# Nanobody mutations against bovine SH3 domain-binding glutamic acid-rich-like protein 2

The target is SH3 domain-binding glutamic acid-rich-like protein 2 from Bos taurus.

Target sequence: MVIRVFLASSSGFVAIKKKQQDVVRFLEANKIEFEEVDITMSEEQRQWMYKNIPPEKKPAQGNPLPPQIFNDDQYCGDYDSFFESKESNTVFSFLGLKSQLASKAES

Starting nanobody, numbered sequentially along its chain: EVQLVESGGGLVQPGRSLTLSCAASGSTIRTRYMGWYRQAPGKQRELVAAIYYEKTNYADSVKGRFTISRDNAKNSIYLQMNSLRPEDTALYYCARISILSNSALYWGQGTQVTVSS

Predicted complex (target, then binder):
């Protein structure tokens, strides 16, 4: 399984830039393996993102905004959900990860 | 699991050329920000060259001498190093780079380049 962060590399909105950076910096600091999926560079990936967010998690108006976080193909949440999971110390559960400890037991 | 394997290092005389290769497995690099770093004895690891889609960027110390390229069919990146100098001596690493933080996310084990008479 691999955490995937959908992002817009050329967003003109400062708030989106900061949110995307906050997610990536957190994953880096915690040594969590992840992929960046740049929806600015791929309309196909942008449409995949829209299609694969559960309907009940989509905004009432407009399109979902980056960052959007997946574990493989399973939706984890948006920035607000991520931020709340950090505040409540449930971020690893939010990402669908069991433990941060280095272990040879994996698969 | 994504793995990066560097090759092509060696001992060469000043003024000569080398081509480094980095083969990626476990994930395509077509959509990835990739680069070459190097670490000389007693120095910090530094970015040498990076490639993202058609965009390239180079450290000032190698600009005009080194060229980074990507072959999507072979899932590989390359570093063509021309006019090598003793100060290019280092362990060279292939790396996947974060688009947002500009930090190396993971890298291979490295390939040694030694430029000496």
């Amino acid at each position: 399984m691999v955490i995937r962060v959908f992002l817009a590399s050329s967003s003109g909105f400062v708030a989106i830039k900061k949110k995307q950076q906050d997610v990536v910096r957190f994953l880096e600091a915690n040594k969590i393996e992840f992929e960046e999926v740049d929806i600015t560079m791929s309309e196909e990936q942008r449409q995949w993102m829209y299609k694969n967010i559960p309907p009940e998690k989509k905004p009432a108006q407009g399109n979902p905004l980056p960052p959007q976080i997946f574990n493989d193909d399973q939706y984890c949440g948006d920035y607000d959900s991520f931020f709340e999971s950090k505040e409540s110390n449930t971020v690893f559960s939010f990402l669908g990860l069991k433990s941060q400890l280095a272990s040879k037991a994996e698969s | 699991e994504v793995q990066l394997v560097e090759s092509g290092g060696g001992l060469v005389q000043p003024g000569r050329s080398l081509t480094l290769s980095c083969a990626a497995s476990g994930s395509t690099i077509r959509t990835r920000y990739m680069g070459w770093y190097r670490q000389a004895p007693g120095k910090q690891r530094e970015l040498v060259a990076a490639i993202y889609y058609e965009k390239t960027n180079y450290a000032d110390s190698v600009k005009g001498r080194f060229t980074i390229s990507r072959d999507n069919a072979k899932n590989s990146i390359y570093l063509q190093m021309n006019s090598l100098r003793p100060e290019d001596t280092a362990l060279y690493y292939c790396a996947r780079i974060s688009i947002l933080s500009n930090s190396a996310l993971y890298w291979g084990q490295g390939t040694q380049v030694t430029v000496s008479s």

All structures and outcomes come from a model that predicts and rates the interface, not from measurement.

## Arg32 to Leu and Tyr52 to His

The first candidate combines Arg32 to Leu in CDR1 with Tyr52 to His in CDR2, and ranks lower than the start, which remains the running best. Arg32 originally forms a salt bridge with target Glu35, while Tyr52 hydrogen-bonds to target Asp38 and rests against Met41. The mutant has no reliable placement, so neither mutation can be singled out.

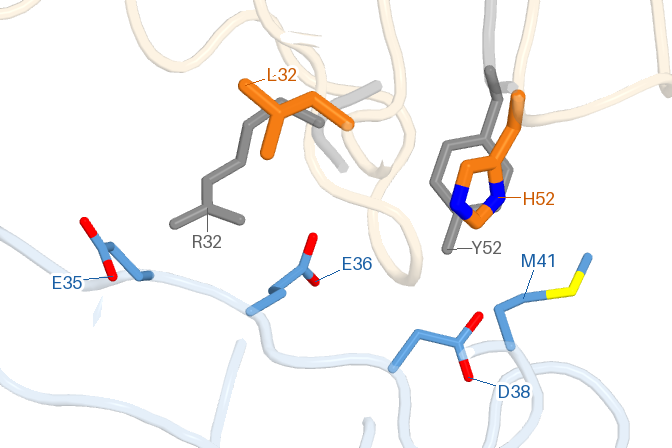
Arg32 to Leu and Tyr52 to His, with old side chains gray, new ones orange, and target Glu35, Asp38 and Met41 blue. Only one of the repeated predictions is pictured each time, with dashes for its possible hydrogen bonds; the text goes by what most predictions agree on, which may be fewer bonds.

## Ser101 to Phe

Ser101 to Phe in CDR3 comes out ahead in the prediction and is kept. A hydrogen bond to target Glu28 gives way to packing against Gln21, Val24 and Arg25 on a target helix. Covering this surface with a ring plausibly helps, although CDR1 also gains polar contacts and CDR2 loses some of its hold.

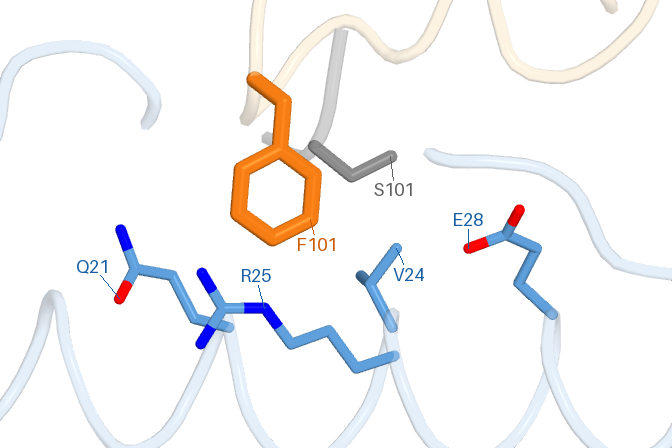
Ser101 to Phe beside target Gln21, Val24, Arg25 and Glu28.

## Leu100 to Ile and Phe101 to Thr

With Leu100 to Ile and Phe101 to Thr, the candidate ranks higher and becomes the running best. Ile100 retains leucine's contacts with target Gln20, Gln21 and Val24 and adds Leu7, but loses a backbone hydrogen bond to Glu36. Thr101 touches target Val24 and hydrogen-bonds to Glu28. The nanobody also shifts and recovers its CDR2 contacts, and the credit cannot be divided between the mutations.

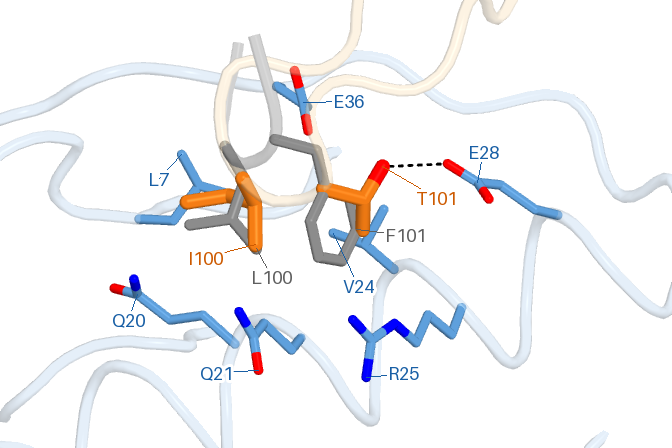
Leu100 to Ile and Phe101 to Thr among target Leu7, Gln20, Gln21, Val24 and Glu28.

## Tyr53 to Ile and Leu105 to Asp

Pairing Tyr53 to Ile in CDR2 with Leu105 to Asp in CDR3 puts the candidate far behind in the prediction. In the running best, Tyr53 lies against target Met41, and Leu105 against target Glu28 and Phe34. An aspartate could be repelled by Glu28, but the new pose is too uncertain to confirm this.

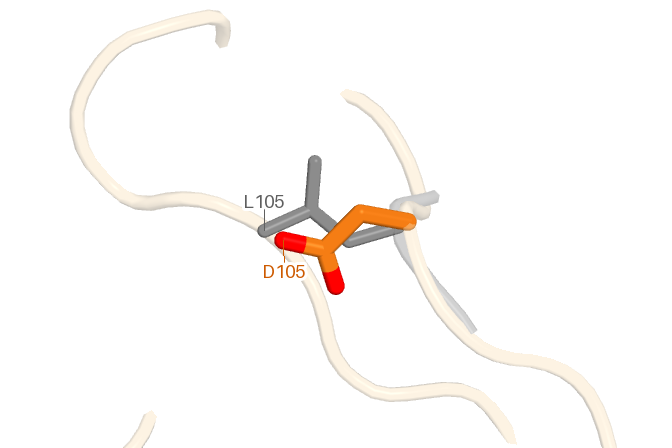
Leu105 to Asp, with the old binder laid onto the new pose and no target residue near enough to draw.

## Ile100 to Leu

Returning Ile100 to Leu on its own ranks far lower. Leucine meets the same target residues, Leu7, Gln20, Gln21 and Val24, and adds a backbone hydrogen bond to Gln21. However, its binder neighbours Ile99 and Thr101 lose packing. Isoleucine, which branches closer to the backbone, may hold the loop in a better-fitting shape.

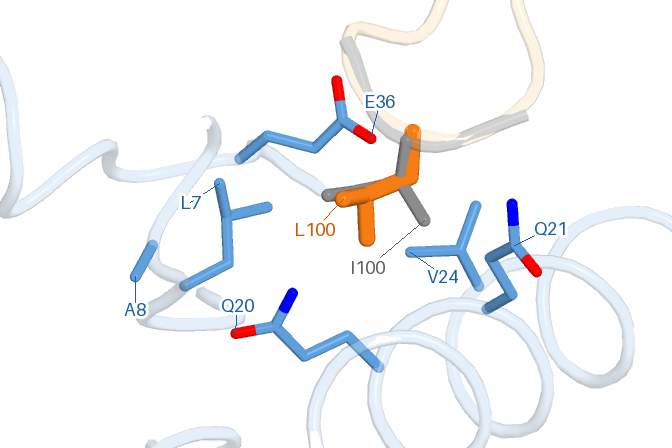
Ile100 to Leu near target Leu7, Gln20, Gln21 and Val24.

## Tyr53 to Ile

Alone, Tyr53 to Ile comes out behind the running best. Both side chains touch target Met41, so the local contacts do not explain the drop. Farther away, binder Thr101 loses its contacts with target Val24 and Glu28, suggesting an indirect effect.

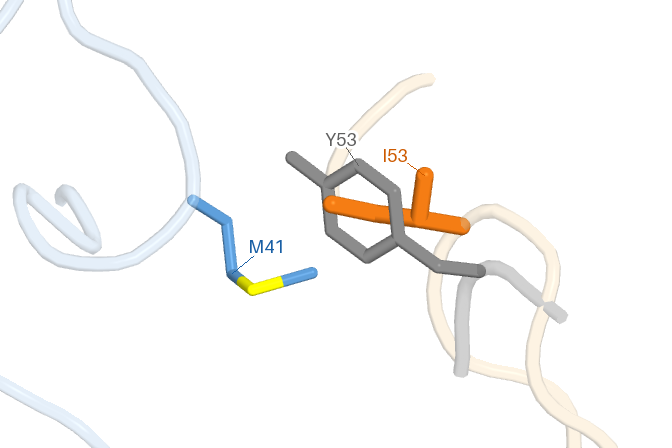
Tyr53 to Ile beside target Met41.

## Ser98 to Arg and Ile100 to Leu

A candidate carrying Ser98 to Arg and Ile100 to Leu, both in CDR3, ranks lower. Arginine replaces a hydrogen bond to target Glu36 with salt bridges to Glu28 and Glu36, while leucine keeps isoleucine's packing partners. Yet the pose moves, breaking the bridge from Arg32 to target Glu35 and parting Tyr53 from target Met41. Given its effect alone, leucine is a likely contributor.

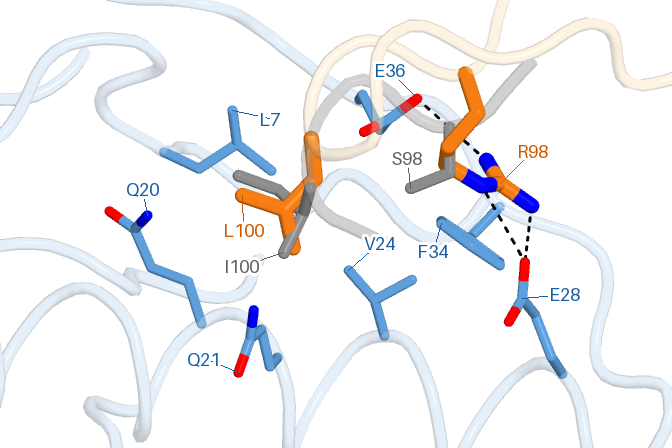
Ser98 to Arg and Ile100 to Leu with target Leu7, Val24, Glu28, Phe34 and Glu36.

## Ile100 to Lys

Mutating Ile100 to Lys leaves the candidate far behind in the prediction, without a dependable pose. Isoleucine sits against the nonpolar target residues Leu7 and Val24, where burying a charge is probably costly.

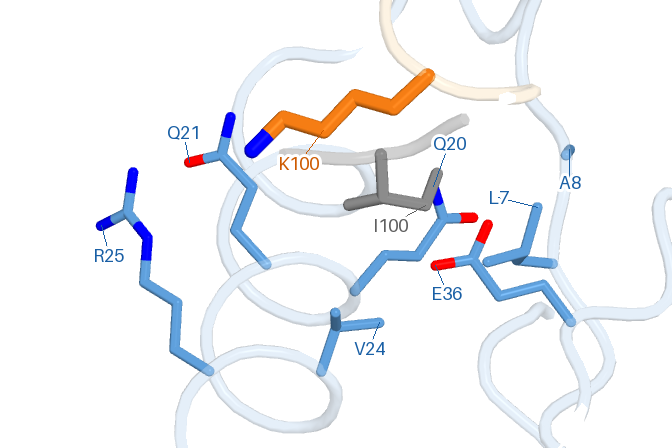
Ile100 to Lys with target Leu7, Gln20, Gln21 and Val24.

## Ser98 to Arg and Thr101 to Phe

Together, Ser98 to Arg and Thr101 to Phe rank lower than the running best. Arg98 trades serine's bond to target Glu36 for a bridge to Glu28, and Phe101 gives up threonine's bond to Glu28 to cover more of the helix. Contacts lost between binder Arg32, Tyr52 and Tyr53 and target Glu35, Asp38 and Met41 may outweigh these gains.

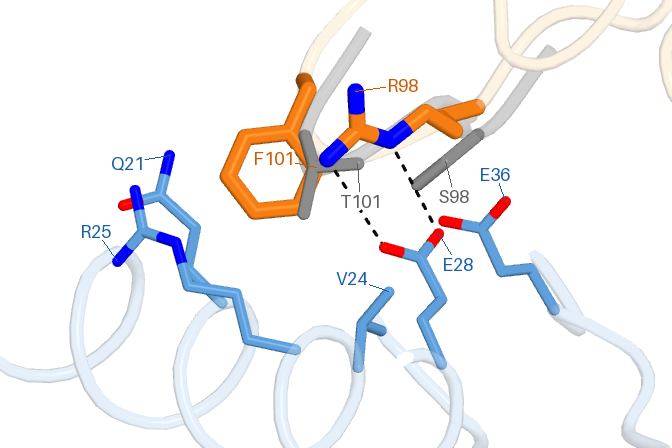
Ser98 to Arg and Thr101 to Phe near target Gln21, Val24, Arg25, Glu28 and Glu36.

## Thr101 to Phe and Ser103 to Arg

When Thr101 to Phe accompanies Ser103 to Arg in CDR3, the candidate comes out ahead, and both mutations are carried forward. Phe101 again covers target Gln21, Val24 and Arg25. Ser103 only grazes target Glu28, whereas Arg103 forms a salt bridge with it. The pair appears complementary, with arginine engaging the carboxylate that threonine leaves free.

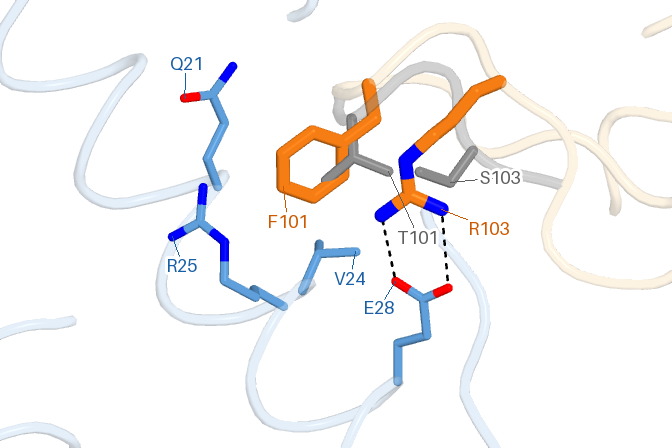
Thr101 to Phe and Ser103 to Arg beside target Gln21, Val24, Arg25 and Glu28.

## Arg32 to Phe and Ser98 to Arg

Arg32 to Phe with Ser98 to Arg ranks slightly higher, giving a new running best. Position 32 surrenders a salt bridge to target Glu33 and a hydrogen bond to the Phe34 backbone, and finds no stable partner. Arg98, replacing serine's hydrogen bond, bridges target Glu28 and Glu36 and leans on Phe34. Its gains may just offset the losses, though neither mutation is tested alone.

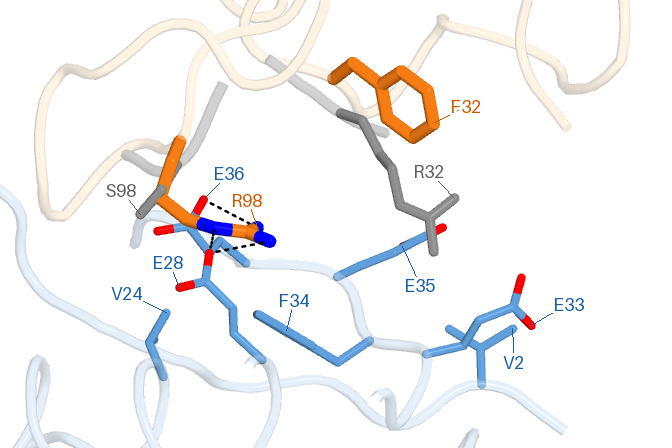
Arg32 to Phe and Ser98 to Arg with target Glu28, Glu33, Phe34 and Glu36.

## Tyr52 to Ile and Ile100 to Asn

The prediction places Tyr52 to Ile with Ile100 to Asn far behind and yields no trustworthy pose. Tyr52 had engaged target Asp38 and Met41, and Ile100 the target helix around Val24. Removing the aromatic ring, putting a polar amide on a partly nonpolar patch, or both could be responsible.

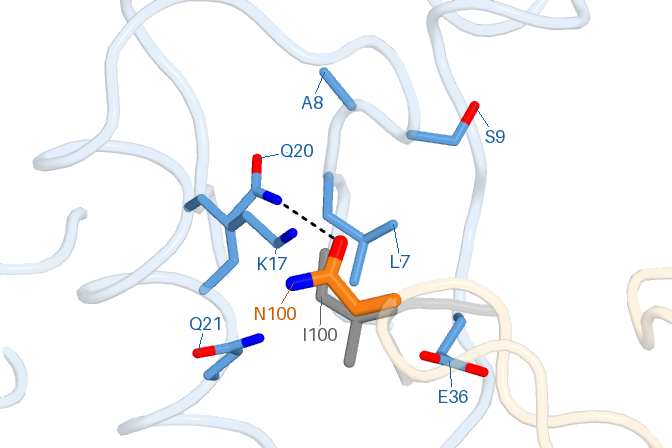
Ile100 to Asn with target Leu7, Gln20, Gln21 and Glu36.

## Ile99 to His and Phe101 to Gln

This candidate changes Ile99 to His and Phe101 to Gln in CDR3, and ranks far lower. His99 preserves the backbone hydrogen bond to target Glu36 but loses isoleucine's packing against Glu36 and Asp38. Gln101 touches target Val24 and bonds to Glu28, leaving Gln21 and Arg25. Reduced packing on both strand and helix is a plausible cause.

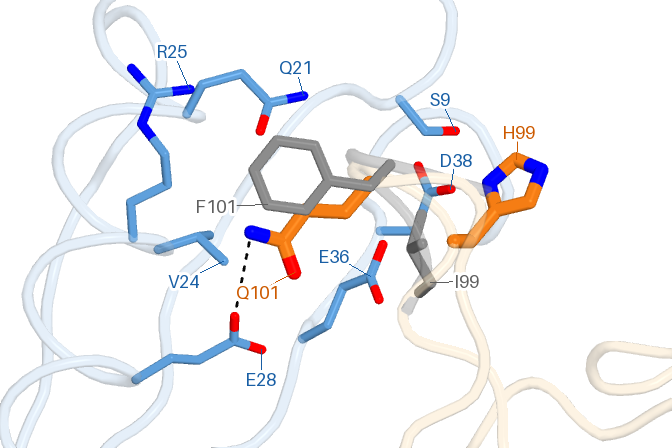
Ile99 to His and Phe101 to Gln near target Val24, Glu28, Glu36 and Asp38.

## Ile99 to Tyr and Ile100 to His

Ile99 to Tyr combined with Ile100 to His comes out far behind. The two isoleucines fit against the target's strand at Glu36 and helix at Val24. Bulkier, more polar rings may not fit there, although the model cannot place this candidate with confidence.

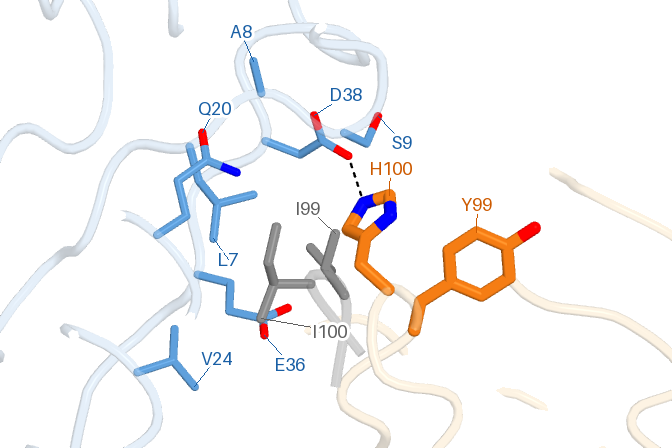
Ile99 to Tyr and Ile100 to His with target Leu7, Gln20, Val24, Glu36 and Asp38.

## Thr31 to Asn and Ile100 to Asp

With Thr31 to Asn in CDR1 and Ile100 to Asp, the candidate ranks far lower and its pose is unresolved. Thr31 had hydrogen-bonded to target Glu35. Aspartate would bring a charge to isoleucine's packing site, near the acidic target Glu36, which probably hurts, though its share is not isolated.

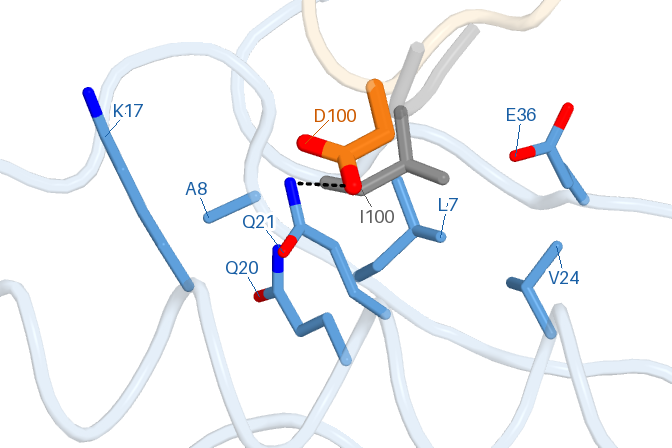
Ile100 to Asp with target Leu7, Gln20, Val24 and Glu36.

## Arg98 to Glu

The single mutation Arg98 to Glu comes out far behind in the prediction. Where arginine bridges target Glu28 and Glu36, glutamate sets a negative charge beside both, so repulsion is the likely explanation.

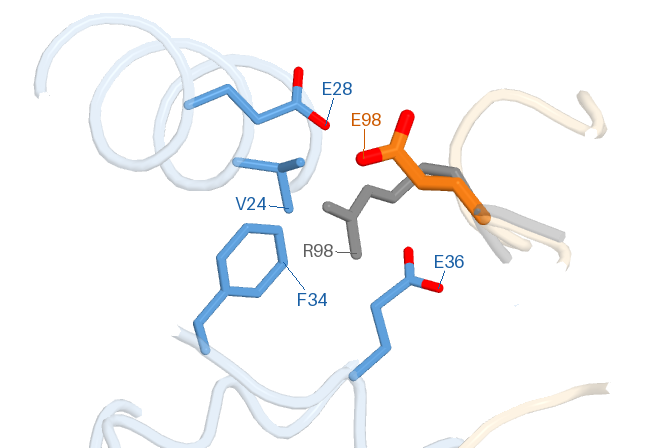
Arg98 to Glu beside target Val24, Glu28, Phe34 and Glu36.

## The final design and what the predictions favor

The overall best design carries Arg32 to Phe, Ser98 to Arg, Leu100 to Ile, Ser101 to Phe and Ser103 to Arg. It ranks far higher than the start, with a confidently predicted interface.

Final sequence: EVQLVESGGGLVQPGRSLTLSCAASGSTIRTFYMGWYRQAPGKQRELVAAIYYEKTNYADSVKGRFTISRDNAKNSIYLQMNSLRPEDTALYYCARIRIIFNRALYWGQGTQVTVSS

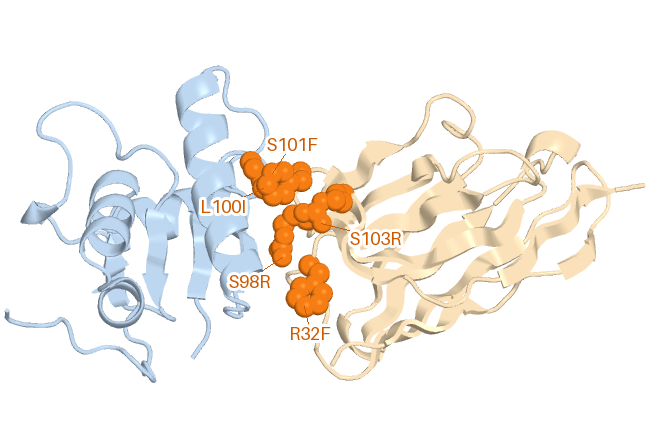
The final complex, with the target pale blue, the binder pale orange and side chains that differ from the start as orange spheres.

The predictions favor a CDR3 with a hydrophobic centre flanked by positive charges. Ile99 lies along the target strand at Glu36 and Asp38, while Ile100 and Phe101 cover the helix around Val24. Position 100 appears to need isoleucine's particular shape, whereas position 101 can also accommodate threonine. Arg98 and Arg103 complement the acidic patch of target Glu28 and Glu36, although Arg98 ranks higher in only one of the combinations that introduce it. Outside CDR3, Thr31 bonds to target Glu35, Tyr52 meets target Asp38, and Tyr33, Tyr52 and Lys55 surround target Met41. Tyrosine is also preferred to isoleucine at position 53.

The clearest things to avoid, according to the predictions, are a negative charge at binder position 98 and leucine or lysine at 100. Other polar residues at 100, aromatic rings at 99, aspartate at 105 and replacement of Tyr52 are also suspect, but on the evidence of paired mutations only.